# Refining a minibinder against an Enterococcus DUF4298 domain-containing protein

Target sequence: MEDYRHIVEQEKTLNAYEVKLKELSQLLDFFEENRPGFQALMDYYTSEQRMHDLEDDHSGRLPEGLHRGVLSEDLIYNCYSDYREQSIRMLEIATHFFKEV

Starting binder, 89 residues: MGFEDLSLEERESFIARLRKIPNEAWFSIIVDVIRFIRRNPDVTRDEAKEFFERVSREHGVDPDDAAFIFDVSIEGVYRRQLAQLRAAQ

The two are predicted to dock like this:
């Protein structure tokens, strides 16, 4: 039997990229479509409304079952920082593609 | 003049300058800049740049990096904040 391992290996690579590019496309659709949503989150973080909501939380006026991660000390910061890191990574990855391929 | 005007080498330089700024410093600077613009709706581009450079310097950011980052990136933030404030009138 002729040795066609090189075809098997290239086919495996092709299939992996096809799967991952479809997944990436769906993720990129979310970020592209939802840019206003992230802008609104940052607008809330910097707003006077958030200051009032923090006072209400401190005073026990918020409903017990209300999820309030946006009032936490770190969650918006963590989200922003992760988004910043992934955005820089996307620029780096895109730069490598155009330099090498 | 924005990110889309950068050569490949300028984009690599922009990335390298961003990587030197710790996440906590960057977030603090961005929040301060946004709040400054919202409290001063008549702020000019040059005034916003001067403020960004000042708070960046307070966080140990290289002055040349701060100037470049403003022109490439933070000017867009400034213009978006102003457009939002004027649309709310």
């Amino acid at each position: 039997m002729e040795d066609y391992r090189h075809i098997v290996e290239q086919e495996k690579t092709l299939n992996a990229y096809e799967v991952k590019l479809k997944e990436l496309s769906q993720l990129l659709d979310f970020f592209e479509e939802n840019r206003p949503g992230f802008q609104a989150l940052m607008d809330y973080y910097t707003s006077e409304q958030r200051m009032h909501d923090l006072e209400d939380d401190h005073s026990g006026r918020l409903p017990e079952g209300l999820h309030r991660g946006v009032l936490s000390e770190d969650l918006i910061y963590n989200c922003y920082s992760d988004y910043r890191e992934q955005s820089i990574r996307m620029l780096e990855i895109a730069t490598h593609f155009f330099k090498e391929v | 003049m924005g990110f889309e005007d950068l050569s490949l080498e300028e984009r690599e330089s922009f990335i390298a300058r961003l990587r030197k700024i710790p996440n906590e410093a960057w977030f603090s600077i961005i929040v301060d800049v946004i709040r400054f613009i919202r409290r001063n709706p008549d702020v000019t581009r040059d005034e916003a740049k001067e403020f960004f450079e000042r708070v960046s310097r307070e966080h140990g950011v290289d002055p040349d990096d701060a100037a470049f980052i403003f022109d490439v990136s933070i000017e867009g933030v400034y213009r978006r904040q102003l457009a939002q404030l004027r649309a709310a009138q």

The site is largely helical. Binder helix 1 lies along target Ile88, Leu91 and Thr95, helix 2 meets target Tyr45, Tyr77, Tyr80 and Arg84, and helix 4 reaches target Gln39 and Asp43. All structures and outcomes here are a model's predictions, plausible but untested by experiment.

Each round makes replacements in the working design, the best binder so far, and is judged against it.

## Round 1: p.Asn23His/p.Glu24Arg/p.Trp26Asp

Binder Asn23 touches target Ser81 and Arg84, Glu24 meets target Tyr77, and Trp26 lies against target Tyr80 and Arg84. With all three replaced, the modelled interaction gets stronger, and this becomes the working design.

His23 adds a hydrogen bond to target Glu85. Target Arg84 gains a salt bridge from binder Asp26 and a hydrogen bond from the binder's Ile21 backbone. This polar network probably helps, though no single replacement can be credited.

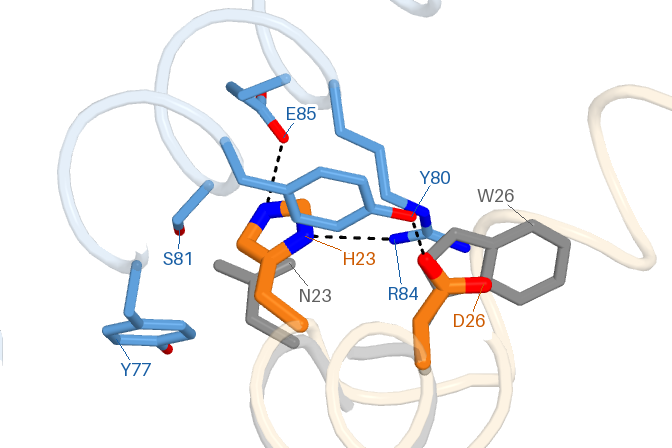
Replacements p.Asn23His/p.Trp26Asp, old side chains gray and new ones orange, with target Tyr80, Arg84 and Glu85 in blue. Only one of the repeated predictions is pictured each time, with dashes for its possible hydrogen bonds; a bond that most other predictions lack is treated as absent in the text.

## Round 2: p.Phe27Lys/p.Gln81Met

Binder Phe27 nestles among target Met42, Tyr45, Tyr77 and Tyr80, while binder Gln81 hydrogen-bonds to target Asp43. The variant is far less likely to bind, by the model. No reliable complex emerges; burying lysine's charge among aromatic rings is a plausible cause.

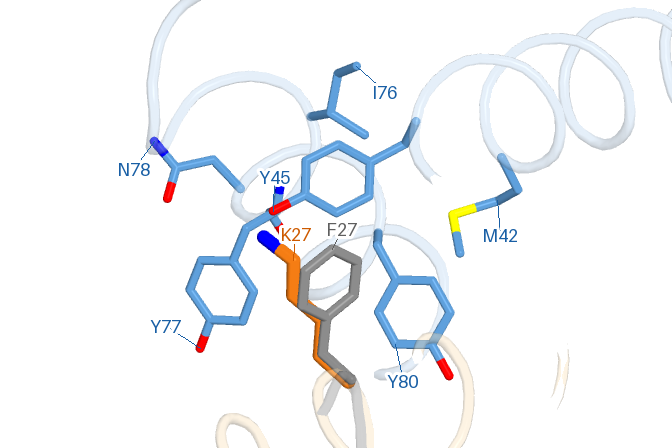
Replacement p.Phe27Lys, overlaid on the earlier pose, among target Met42, Tyr45, Tyr77 and Tyr80.

## Round 3: p.Leu18Asp/p.His23Phe

Binder Leu18 rests on target Ile88, and His23 hydrogen-bonds to target Arg84 and Glu85. This pair underperforms badly in silico. The binder's placement becomes uncertain, perhaps because aspartate suits a hydrophobic contact poorly and a phenyl ring cannot supply those bonds.

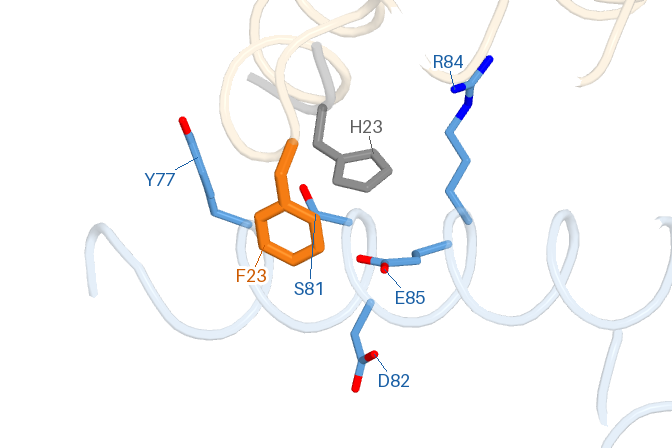
Replacement p.His23Phe beside target Ser81, Arg84 and Glu85.

## Round 4: p.Arg11Met

Binder Arg11 has no steady partner on the target. Methionine here is expected to enhance affinity, and it is kept. Met11 settles against target Leu91, which loses its contact with binder Phe3. A flexible, nonpolar side chain seems a better cover for that leucine.

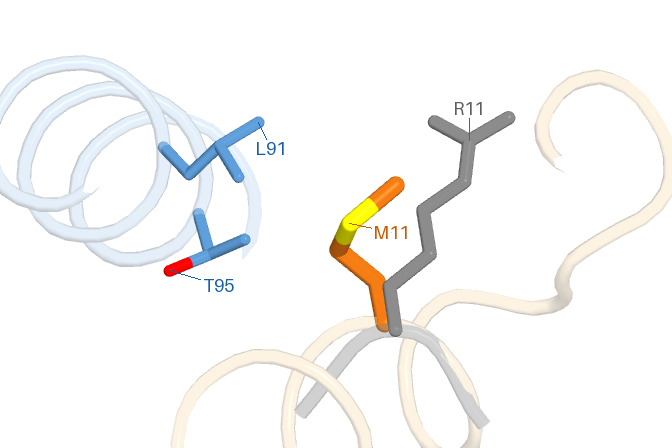
Replacement p.Arg11Met near target Leu91 and Thr95.

## Round 5: p.Ile34Arg/p.Arg38Gln

Binder Ile34 touches target Thr46, while binder Arg38 bonds to that threonine and salt-bridges target Asp43. The variant outperforms the working design in silico and succeeds it.

Arg34 takes over the bridge, hydrogen-bonds to target Gln39 and lies against target Met42, while Gln38 keeps a bond to target Thr46. Position 34 may be the more productive place for the positive charge.

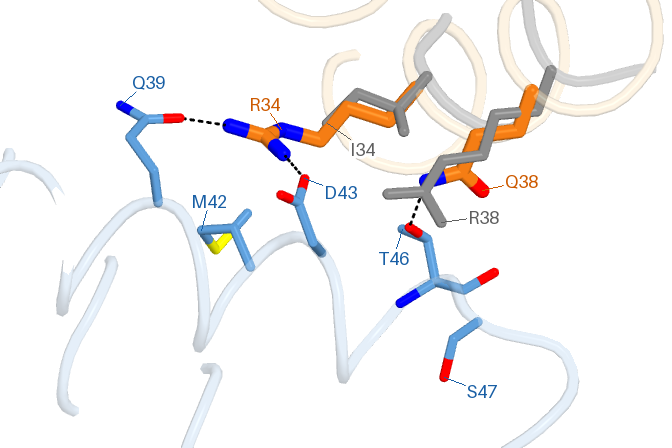
Replacements p.Ile34Arg/p.Arg38Gln with target Gln39, Met42, Asp43 and Thr46.

## Round 6: p.Met11Gln/p.Arg34Tyr/p.Gln84His

Binder Met11 covers target Leu91, and binder Arg34 and Gln84 both bond to target Asp43. Replacing them weakens the modelled interaction. Gln11 leaves the leucine, and neither Tyr34 nor His84 bonds to the aspartate. Any of these losses could contribute.

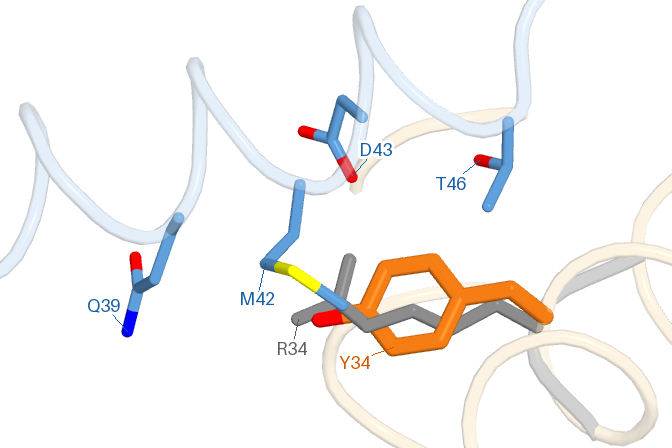
Replacement p.Arg34Tyr facing target Gln39, Met42, Asp43 and Thr46.

## Round 7: p.Phe27Met/p.Gln84Asn

Binder Phe27 fills the target's tyrosine-lined pocket, and Gln84 hydrogen-bonds to target Asp43. These replacements are expected to reduce affinity sharply. The model finds no dependable arrangement. Although both changes look conservative, methionine lacks a flat ring and asparagine has less reach, and either might matter.

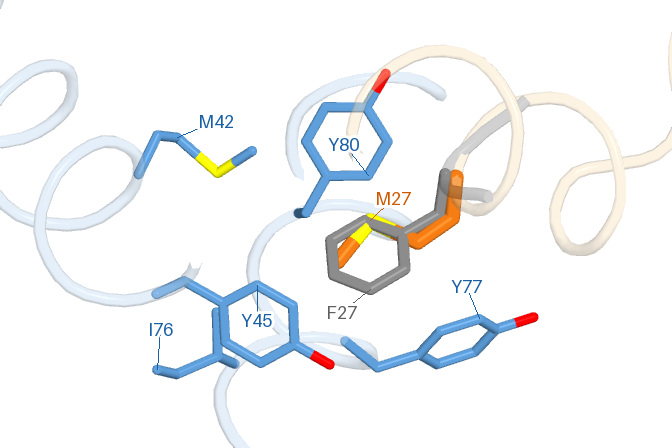
Replacement p.Phe27Met among target Met42, Tyr45, Tyr77 and Tyr80.

## Round 8: p.His23Asn/p.Val77Ile

Binder His23 bonds to target Arg84 and Glu85, whereas binder Val77 makes no lasting target contact. By the model, binding becomes less likely. Asn23 touches target Tyr77 and Ser81 but makes neither bond, and binder Ile21 releases target Arg84. Since Ile77 stays off the interface, losing histidine is the likelier cause.

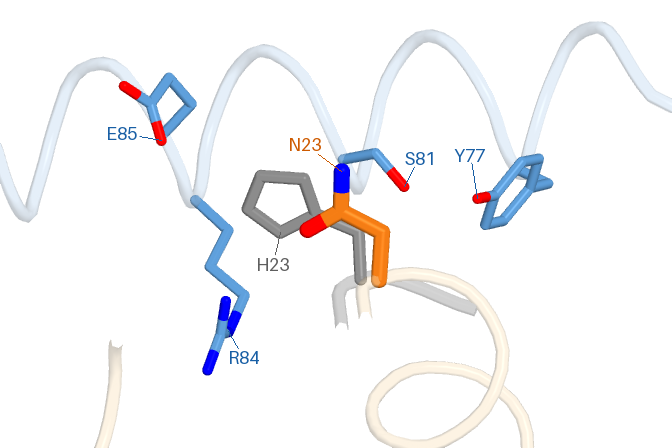
Replacement p.His23Asn beside target Tyr77, Ser81, Arg84 and Glu85.

## Round 9: p.Glu12Trp/p.Ile15Tyr

Binder Glu12 forms a salt bridge with target Lys99, and Ile15 sits against target Leu91 and Glu92. In silico, the aromatic pair underperforms by a wide margin. With no trustworthy pose to inspect, crowding and a lost charge pair are only possible explanations.

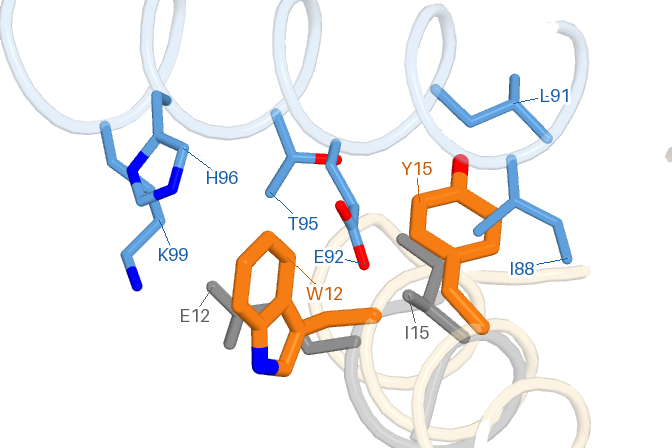
Replacements p.Glu12Trp/p.Ile15Tyr along target Leu91, Glu92, Thr95 and Lys99.

## Round 10: p.Leu18Gln/p.His23Leu

Binder Leu18 contacts target Ile88, and His23 links target Arg84 and Glu85. The modelled interaction gets much weaker. Gln18 trades the isoleucine contact for an extra bond to target Arg84, while Leu23 only grazes the surface. One new hydrogen bond apparently cannot repay the lost packing and histidine bonds.

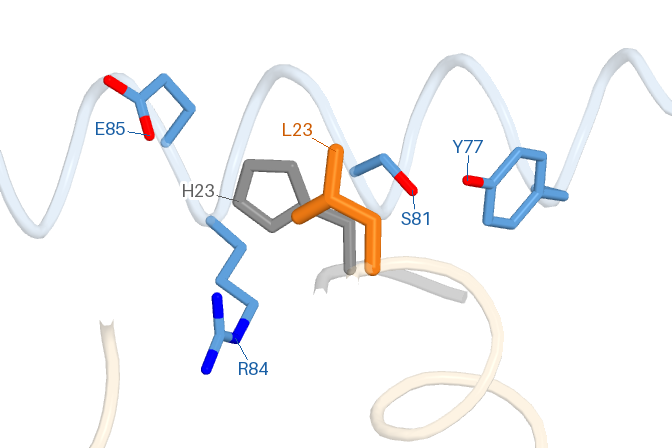
Replacement p.His23Leu near target Ser81, Arg84 and Glu85.

## Round 11: p.Met11Ser

Binder Met11 leans on target Leu91. Serine is expected to reduce affinity. It makes no steady contact, and although binder Phe3 returns to the leucine, this single replacement suggests that a long, nonpolar side chain at position 11 does the job better.

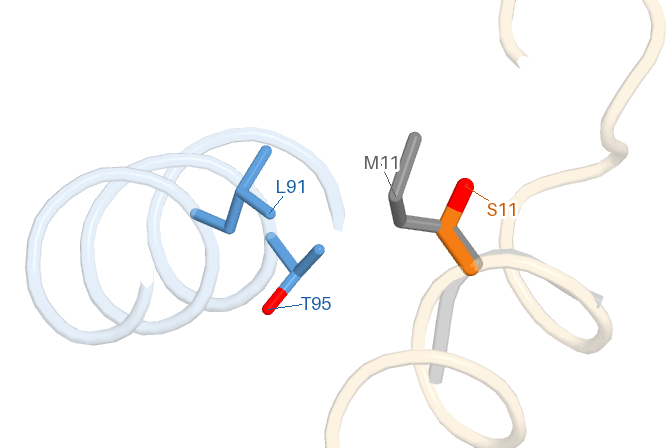
Replacement p.Met11Ser opposite target Leu91 and Thr95.

## Round 12: p.Glu12Gln

Binder Glu12 pairs with target Lys99. Its neutral counterpart underperforms in silico. Gln12 touches target Thr95 instead, and the binder's Ile21 backbone bond also disappears. Because the two side chains are similar in size, the charge is probably what counts.

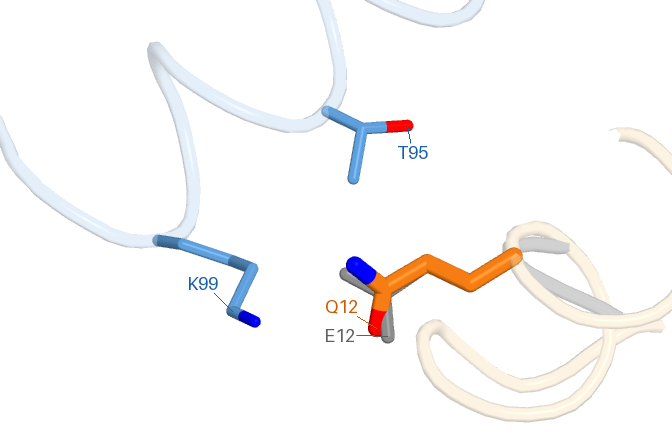
Replacement p.Glu12Gln with target Thr95 and Lys99.

## Round 13: p.Glu9Asp/p.Arg35Ile

Binder Glu9 has no regular target contact, and Arg35 rests on target Thr46. The model makes this variant more likely to bind, so both replacements carry forward. Ile35 touches the same threonine and Asp9 remains unengaged, so the contacts leave the gain unexplained.

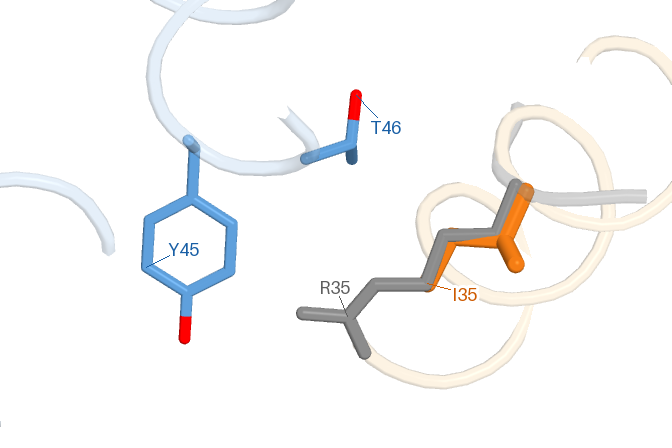
Replacement p.Arg35Ile beside target Tyr45 and Thr46.

## Round 14: p.Leu8Gln/p.Leu18Ile

Binder Leu8 lies against target Thr95 and Lys99, and Leu18 against target Ile88. A large reduction in affinity is expected. Ile18 preserves leucine's contacts, whereas Gln8 scarcely reaches its partners. Lost packing at position 8 is the visible suspect, though isoleucine's different branching could also cost something.

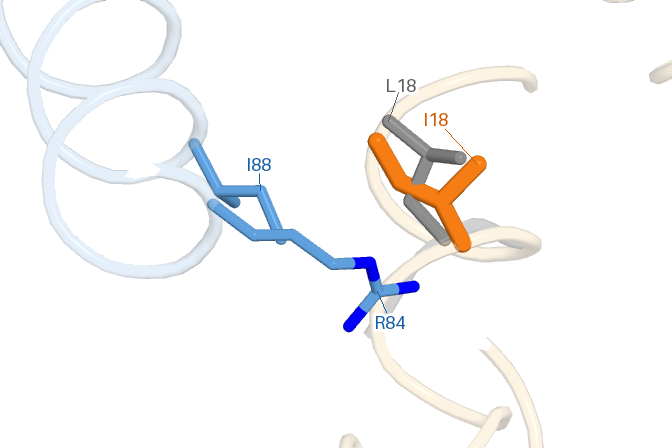
Replacement p.Leu18Ile near target Arg84 and Ile88.

## Round 15: p.Asp26Trp/p.Ile35Arg

Binder Asp26 bonds to target Tyr80 and Arg84, and Ile35 touches target Thr46. Restoring both starting residues greatly weakens the modelled interaction. Trp26 keeps the tyrosine bond but forfeits the salt bridge, and binder Ile21, Phe27 and Gln84 each lose a contact. Arg35 still meets the threonine, so the missing acid may matter more.

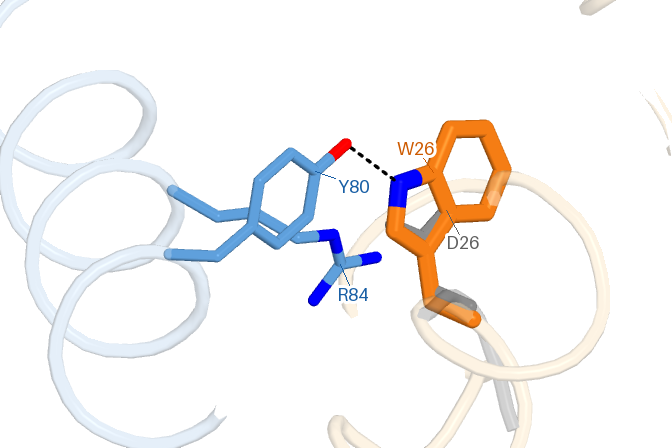
Replacement p.Asp26Trp against target Tyr80 and Arg84.

## Round 16: p.Met11Gly/p.Phe27Leu

Binder Met11 covers target Leu91, and Phe27 occupies the target's aromatic pocket. With smaller residues at both, the model finds binding far less likely. It settles on no convincing pose, plausibly because two hydrophobic contacts shrink at once and glycine tends to loosen helices.

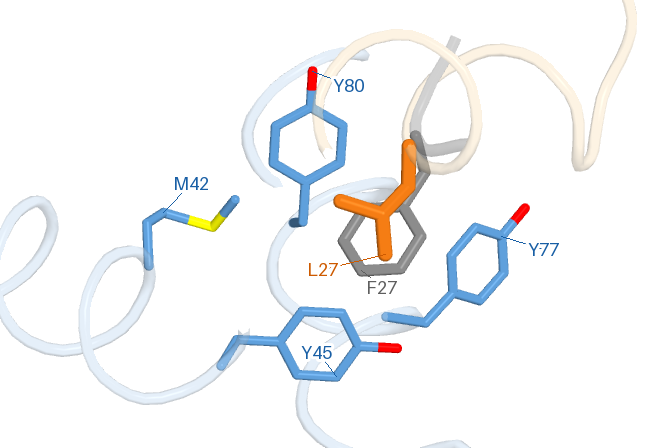
Replacement p.Phe27Leu among target Met42, Tyr45, Tyr77 and Tyr80.

## Round 17: p.Leu8Phe/p.Glu12Ser

Binder Leu8 touches target Thr95 and Lys99, and binder Glu12 salt-bridges that lysine. The variant underperforms heavily in silico. Phe8 shifts to target Phe98 and Lys99, Ser12 makes only glancing contact, and binder Gln84 loses its bond to target Asp43. The broken salt bridge probably explains part of the drop.

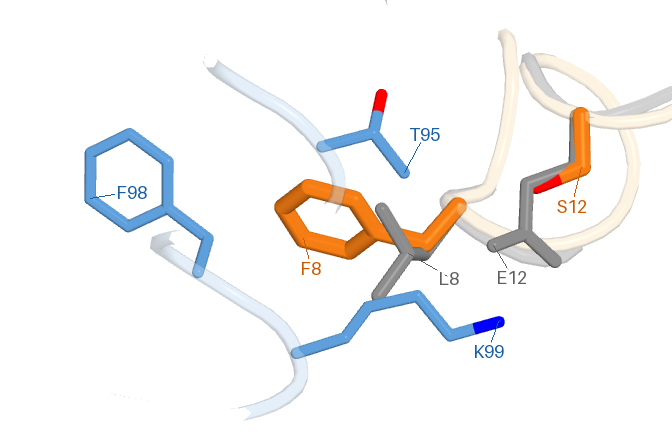
Replacements p.Leu8Phe/p.Glu12Ser alongside target Thr95, Phe98 and Lys99.

## Round 18: p.Glu12Phe/p.Arg24Glu/p.Phe27Lys

Binder Glu12 pairs with target Lys99, binder Arg24 by now pairs with target Asp74, and binder Phe27 sits among the target's tyrosines. The trio is expected to reduce affinity severely. No credible complex forms in the model, which would fit with removing two salt bridges while burying a charge.

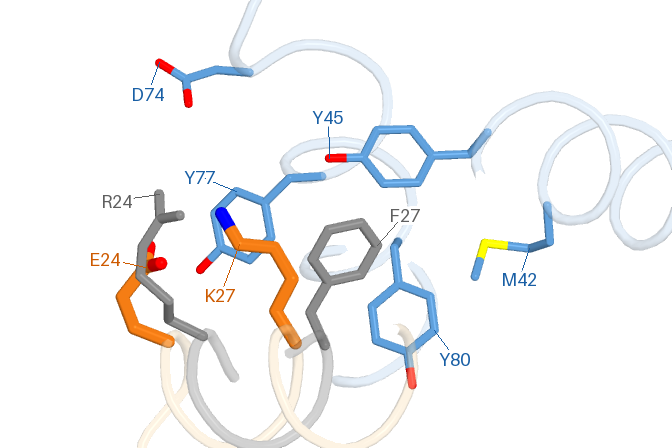
Replacements p.Arg24Glu/p.Phe27Lys, overlaid on the earlier pose, with target Tyr45, Asp74, Tyr77 and Tyr80.

## The final design

The best design comes from round 13 and far outperforms the start in silico. It carries p.Glu9Asp/p.Arg11Met/p.Asn23His/p.Glu24Arg/p.Trp26Asp/p.Ile34Arg/p.Arg35Ile/p.Arg38Gln.

Final sequence: MGFEDLSLDEMESFIARLRKIPHRADFSIIVDVRIFIQRNPDVTRDEAKEFFERVSREHGVDPDDAAFIFDVSIEGVYRRQLAQLRAAQ

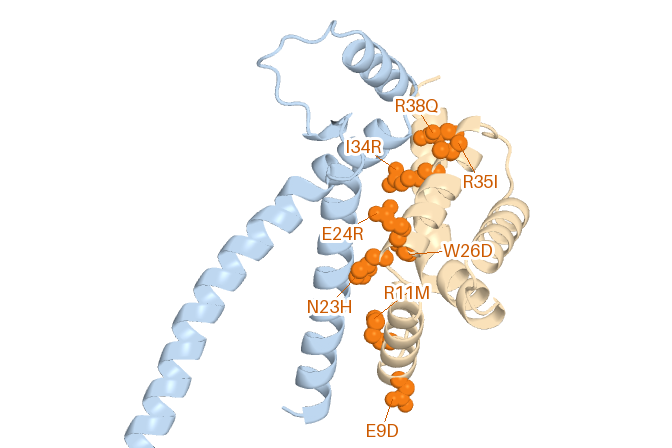
The final complex, target pale blue and binder pale orange, with side chains that differ from the start as orange spheres.

## What this target wants

The predictions favor an aromatic anchor, binder Phe27, among target Met42, Tyr45, Tyr77 and Tyr80, although it is never replaced alone. They also favor a nonpolar strip of binder Leu8, Met11, Ile15 and Leu18 along target Ile88, Leu91 and Thr95.

Around this core, they favor matched polar partners. Binder His23 and Asp26 engage target Arg84, with the histidine also reaching target Glu85. An acid at binder position 12 meets target Lys99, binder Arg24 meets target Asp74, and binder Arg34 and Gln84 hold target Asp43.

By the model, the changes to avoid are removing the ring at binder position 27, making the helix 1 strip polar or bulkier, putting hydrophobic residues at 23, and giving up the acids at 12 and 26. The evidence is cleanest at positions 11 and 12, where single replacements isolate the effect.